# Side-chain edits in a minibinder against an Enterococcus DUF7278 protein

Target sequence (an Enterococcus DUF7278 domain-containing protein, possibly a single domain of it): MDLFEQVEWANWKKLKDPEKEELVHQLLMYFVPPTVEVGTIHLVNFELYGIKCRTFELEFDGELFVFIPGNSEAILGWDLGTEGLRSHELLGFDVADLEKNTFKTTLTNETILPVSKWLEEESQYDLTSLEGISGYINDHTTDLRKVAIPAMFVQKYALPAGTEFLGIFDTITGTFEGEVEQFSQYEEIICEQLFPKLSAEQSFAWTFPKSLLVENECYLEFLPESDYYFVYSHNHFTHEELKHAVKRQGFDLLSEDQWEFAVGGGTRRLFRWGNELLIQDNQSGRQIKSKMDGANMFGLVIDTQQNHFELTNDSAKSKLINQLAEKETVIEKMLPLSTYFCSNHMISADKKLSPKEYLYRKVIKIES

Starting minibinder, 80 residues: SLERLASRFFKLMDSDDIDWRRVRAIVHRLKRRLESASDEEIERVLRRLRGHDNPDAAIVISAMAKSNPGVARIYERILR

Folding the sequences together gives this model.
Amino acid sequence: MDLFEQVEWANWKKLKDPEKEELVHQLLMYFVPPTVEVGTIHLVNFELYGIKCRTFELEFDGELFVFIPGNSEAILGWDLGTEGLRSHELLGFDVADLEKNTFKTTLTNETILPVSKWLEEESQYDLTSLEGISGYINDHTTDLRKVAIPAMFVQKYALPAGTEFLGIFDTITGTFEGEVEQFSQYEEIICEQLFPKLSAEQSFAWTFPKSLLVENECYLEFLPESDYYFVYSHNHFTHEELKHAVKRQGFDLLSEDQWEFAVGGGTRRLFRWGNELLIQDNQSGRQIKSKMDGANMFGLVIDTQQNHFELTNDSAKSKLINQLAEKETVIEKMLPLSTYFCSNHMISADKKLSPKEYLYRKVIKIES
Amino acid sequence: SLERLASRFFKLMDSDDIDWRRVRAIVHRLKRRLESASDEEIERVLRRLRGHDNPDAAIVISAMAKSNPGVARIYERILR
């Protein structure tokens, strides 16, 4: 069985741990550029609602990646409307429970895509009936299709567009942990923005910004429950410039097909976790948050708390990955979290990508 | 604690060379703590701030009351 056959998921499942370890070292030797620094390598069991994979979590250039076995005959997309979904949840009988169990994502008039503008055609569906909901689902999911998906090393956590992670800044102590030499280049400008001289009254009106962008220098995201900022370097790229920069580092971007497989595993489930929209456990909201925040069957994480679109290699095929909390019906709120959701969002060739609006994810594809 | 954060805030604002980093951090934590504070905690802090020698104390209480309805309610009660 050759290298490419062994990394097919059906065959990968049959490999023992020593065989998997030998195979991944061959993959690193043949497919990972010598300029990429390989760090820790861990064989890990991942599971999401009965779908399992024993695979690798490892570091490339200090960032976490997961190994995703391939499938030469993957079935992607959704054409089943409401099949396998609970009609009670779809008709909104549990809307109060959904609101109690979900975290809030705010889309304001300052966002890149006003929800009402690109959802105008959805008003044509009767979302009070299963028939209308079924048409809505089919019209907003990618077509059912059979595709070949290579094995891949995929970045576990997506990055804000044009950024590289530098470390963590503690707003209380003023200390930074991470890439100290790079951070020192930005420290003065960061401190001027975060610690302005204000009167006592102005101090109580002022809050730490949710994010701070200095184009072509740095980008910061605030973690409000922790008093920390994640700190990134930033380059203000178009989509093509970002693709080129990623390729110069020895990586690539996922295609839409590859993204859908990496997220959902080619399962026939509308969401990566299954077809349930709401938690049956009435005592905890943790189940819904666990479904949205946790690692999938390959160890991949989709961060639904702060982000708007995740890029693919095609500017016409970005993935919206946020819950639409302002919507009234359960299906409207939840469908963007589907593996197969189709946003129809187009990125023009001259648009510079804001790290506040776009994410990207690096990949090394195992291809001949 | 709410009382400790308030005390630290005024100590920092009274210095000759104000450490604006610490001021921003303490105000942020004060505002978060006020959102979860009991009426008793808020009243204790407001009574302590009223007795404080800092000339900005009344302005700060007013700013706190604008951002937090519970502070506004209790402040009106204390002023009577």

The site lay mainly along target residues 191–208, which include loop residues F195, P196 and W206 and a helical stretch containing A200, E201, S203 and F204. Target I172, F222 and D227 lay nearby. All structures and binding effects described here were computed, and experiments might show otherwise.

## Binder helix 2 and the surroundings of target F204

The first variant carried V27S in binder helix 2, and predicted binding was improved. The starting design had no reliable placement on the target, whereas the variant docked with S27 hydrogen-bonded to the backbone of target S203. A small hydroxyl side chain can pair with exposed backbone, which valine cannot, and this may have helped fix the helix in place. The variant became the running best.

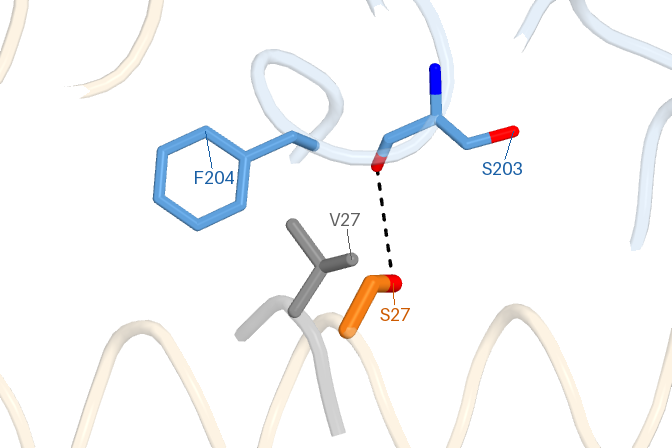
V27S beside target S203 and F204, with the old side chain in gray, the new one in orange and target residues in blue. Throughout, dashed lines are the polar contacts of just the one model drawn; some don't hold up in repeat predictions, and the text doesn't count them.

The next variant combined M13H in helix 1 with R29A and K31A in helix 2. It was predicted to bind far worse. Binder M13 had rested against target S199 and A200, and R29 against I172, while K31 had lain on F204 and hydrogen-bonded to the W206 backbone. The variant could not be placed with confidence. Removing long side chains and making position 13 more polar could each have contributed, and the edits were dropped together.

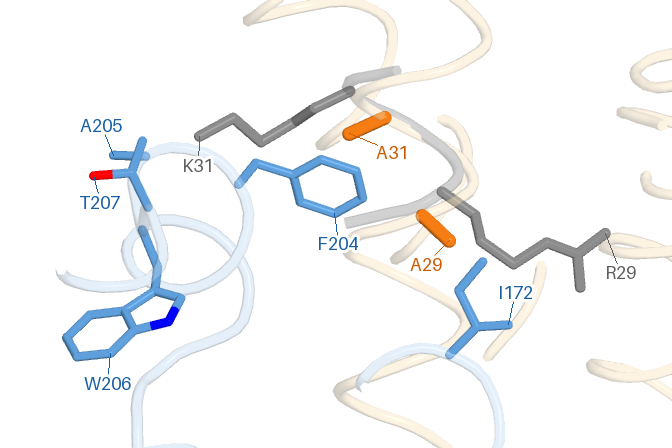
K31A and R29A near target I172, F204 and W206.

K31N alone reduced predicted binding and left the docking uncertain. Asparagine can donate hydrogen bonds but is shorter than lysine and uncharged. In this arrangement, it may have been unable both to cover target F204 and to reach the W206 backbone. K31 was retained.

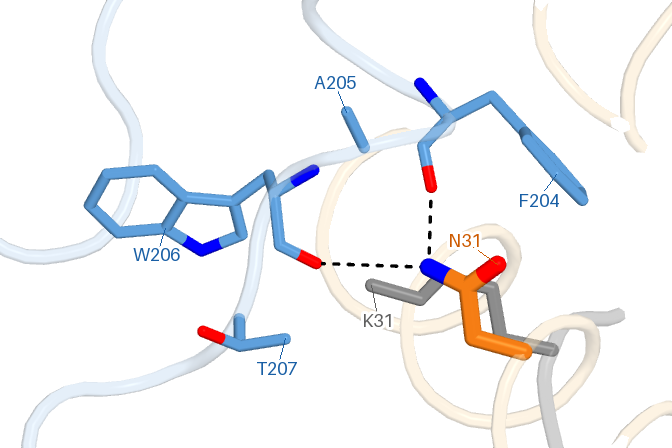
K31N with target F204, A205, W206 and T207.

## Binder helices 1 and 4 and the target 200–204 stretch

A63M, in helix 4, was disfavored by the calculation. Binder A63 had only grazed target E201 and F204, and with methionine no dependable binding mode emerged. The longer side chain may have crowded the target instead of filling a gap, so alanine stayed.

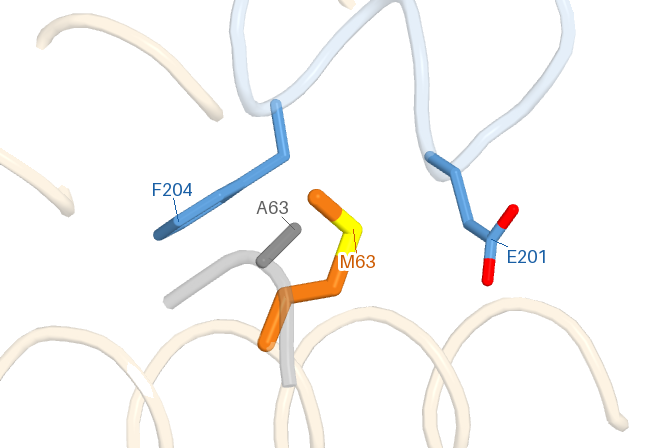
A63M next to target E201 and F204.

The F9Y variant was also predicted to bind worse. Binder F9, in helix 1, had sat against target A200 and S203, and the tyrosine variant lacked a well-defined placement. The added hydroxyl may have been too bulky or polar for this close contact. The edit was not kept.

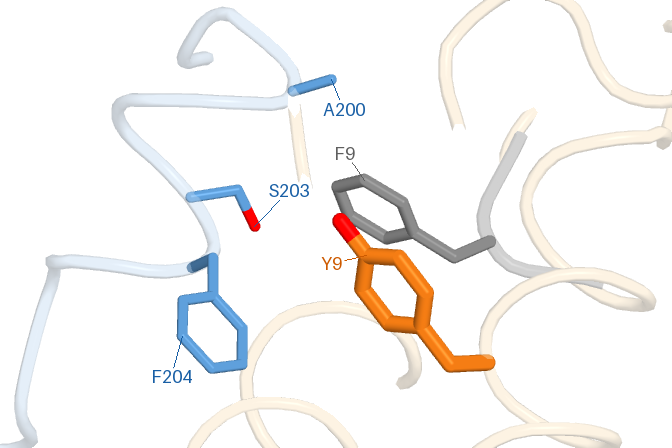
F9Y near target A200, S203 and F204.

With I59L in helix 4, predicted binding was improved. Leucine lay against target E201 just as isoleucine had. Elsewhere, binder K31 gained a hydrogen bond to the target F204 backbone, and R29 lost contact with I172. Leucine suits helices better and branches farther from the backbone, so a subtle reseating of the binder is a possible explanation. I59L joined V27S in the running best.

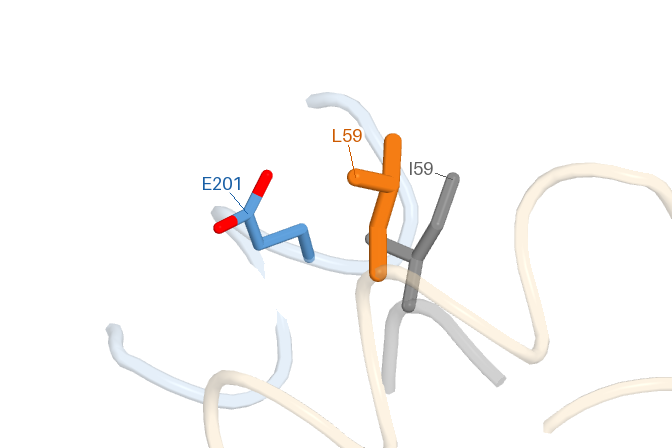
I59L against target E201.

F9L was expected to reduce affinity sharply. The ring of binder F9 had still contacted target A200 and S203, and with the smaller leucine the complex was no longer confidently modelled. Together with F9Y, this suggested that the current docking relied on the fit of phenylalanine. F9 remained for the next variant.

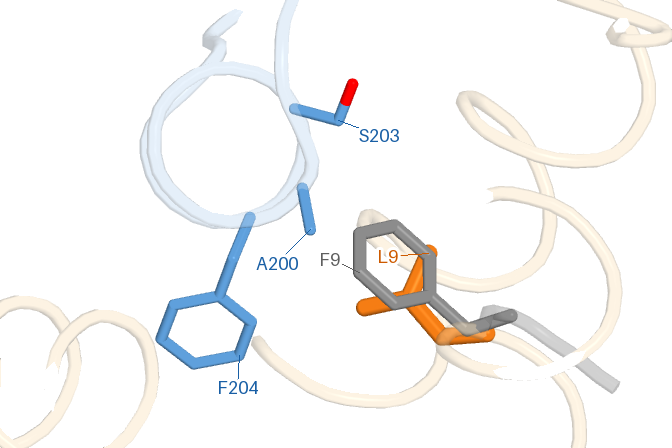
F9L near target A200, S203 and F204.

M64F, in helix 4, likewise gave a large fall in predicted binding. Binder M64 had leaned on target F204, and the variant had no reliable position on the target. A rigid ring probably could not adapt to the space occupied by flexible methionine, so M64 was kept.

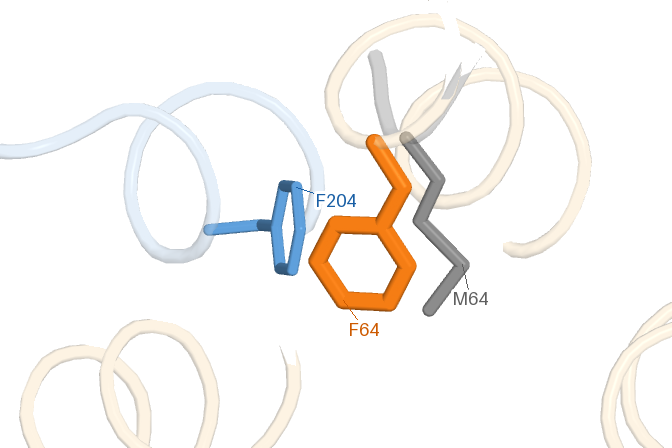
M64F beside target F204, with the variant superimposed on the earlier design's pose.

## Binder helix 2 and the target loops

The calculation strongly disfavored K31G. Binder K31 had been hydrogen-bonded to the backbones of target F204 and W206 while also resting on F204, and without it the docking became uncertain. Glycine offers no side chain for these contacts and tends to weaken helices, and either effect could have mattered. The edit was discarded.

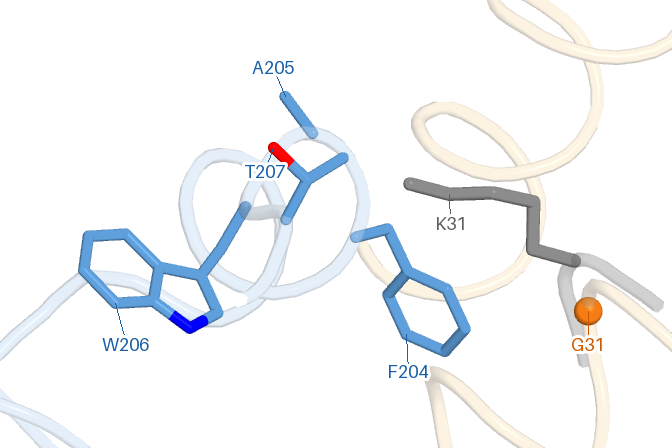
K31G with target F204, A205, W206 and T207.

R24Q left predicted binding essentially unchanged. Binder R24 had contacted target F195 and W206 and formed hydrogen bonds to S203 and the P196 backbone. Glutamine preserved all of these and added packing against P196 and S203. Nearby, binder R21 traded a backbone hydrogen bond with target G174 for one with I172 and came to touch T173. A positive charge thus appeared unnecessary at position 24, but the running best kept R24.

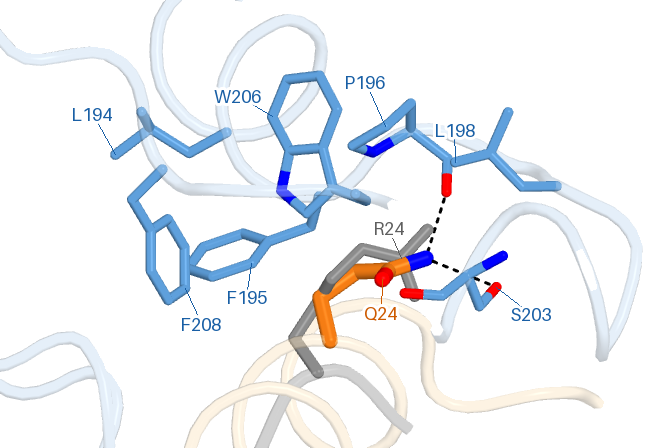
R24Q among target F195, P196, S203 and W206.

H28A was expected to enhance affinity. Binder H28 had hydrogen-bonded to target D227, whereas alanine made no consistent target contact, and binder R21 also lost its bond to the G174 backbone. These losses do not explain the gain, although alanine's small size and preference for helices may have helped. H28A was carried forward.

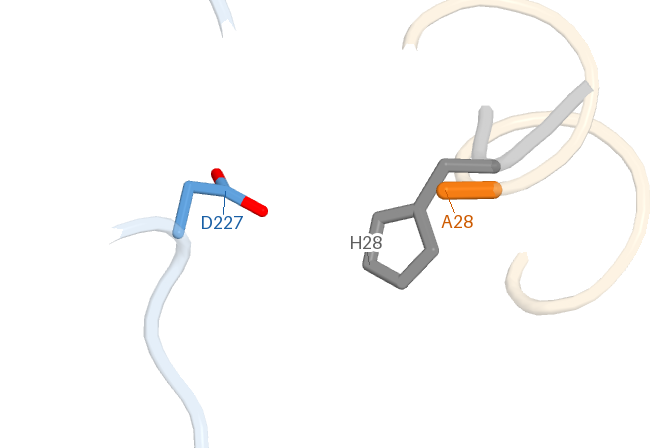
H28A near target D227.

A variant combining R24M, A25G and K31N, all in helix 2, was predicted to bind much worse and could not be docked reliably. Binder R24 had touched target F195, L198 and W206 and bonded to P196 and S203. A25 had contacted I172, and K31 had held the F204 and W206 backbones. Lost hydrogen bonds and a glycine within the helix were plausible causes, but their effects could not be separated. None of the edits was adopted.

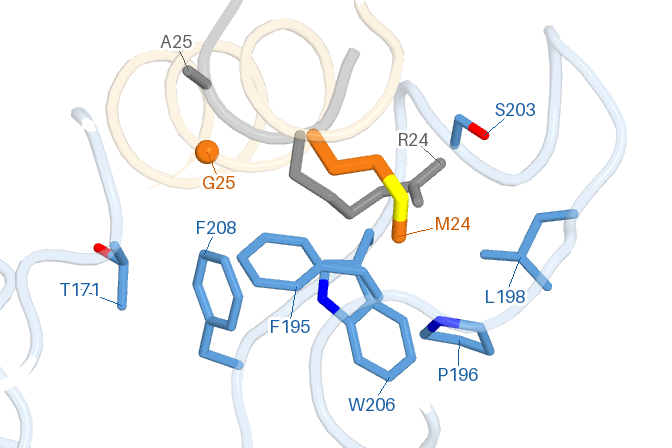
R24M and A25G near target T171, F195, P196, S203 and W206.

## The binder face around target F204 and W206

F9L, R24M and V60A were then made together, and predicted binding was greatly improved. The binder shifted on the target. F9 had contacted target A200, S203 and F204, but L9 only brushed F204. M24 gave up arginine's hydrogen bonds and nestled against F195, P196, S203 and W206, a largely nonpolar patch suited to methionine. In helix 4, A60 kept valine's contact with F204 but no longer reached A200. Binder M13 lost target A200 and gained F204, while W20 moved from F195 and P196 to A200 and S203.

The smaller side chains at 9 and 60 may have allowed this new fit, but no single edit could be credited. F9L alone had been strongly disfavored in an earlier background, so its effect appeared to depend on the accompanying residues. All three edits entered the running best.

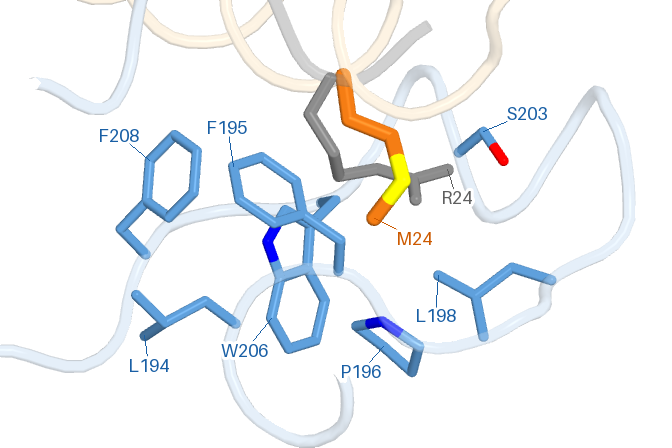
R24M among target F195, P196, S203 and W206.

K31N, tested on this background, left predicted binding about the same. Asparagine kept the hydrogen bond to the target F204 backbone but lost the one to W206. Binder S27 exchanged its own bond to the F204 backbone for packing against that residue, and M24 gained contact with L198. The shifted interface seemed less dependent on lysine than the earlier one, where the same edit had been disfavored. K31 was retained.

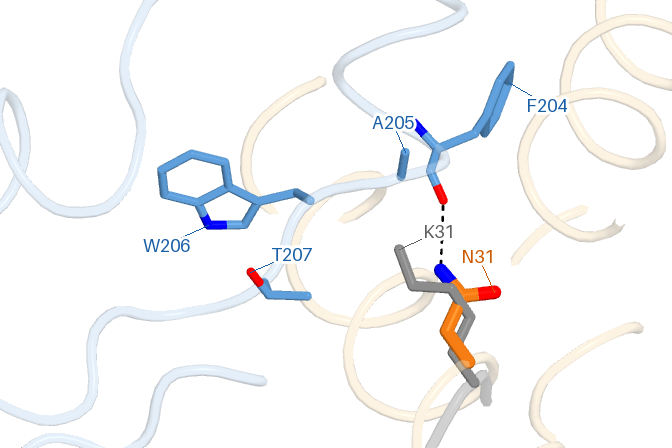
K31N with target F204, A205, W206 and T207.

## The resulting interface

The best design overall carried F9L, R24M, V27S, H28A, I59L and V60A. It had a confidently modelled interface and was predicted to bind far better than the start.

Its sequence: SLERLASRLFKLMDSDDIDWRRVMAISARLKRRLESASDEEIERVLRRLRGHDNPDAALAISAMAKSNPGVARIYERILR

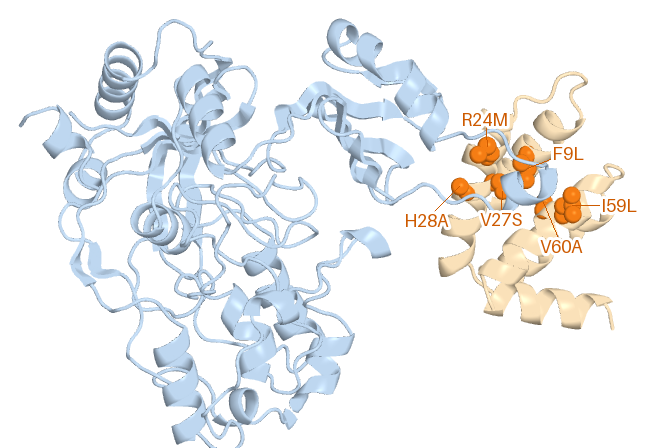
The whole final complex, with the target in pale blue, the binder in pale orange and side chains that differ from the start as orange spheres.

The predictions favored a mostly nonpolar enclosure for target F204, formed by binder M13, V23, D56, L59, A60 and A63. Helix 2 carried much of the remaining interface: W20 covered target A200 and S203, M24 lay against F195 and W206, and A25, I26 and A28 met I172 or F208. Position 24 appeared to need reach more than charge. Polar side chains suited the exposed target backbone, with a small hydroxyl at 27 and a hydrogen-bond donor at 31, where lysine was the safest choice tested. Basic binder residues complemented the target's acids, R29 and R32 pairing with D227 and K66 with E201, though these salt bridges were not tested individually.

The calculations argued against glycine at 31, methionine at 63, phenylalanine at 64 and tyrosine at 9, and preferred alanine to histidine at 28. They favored leucine at 9 only alongside M24 and A60, so those residues are best treated as a set.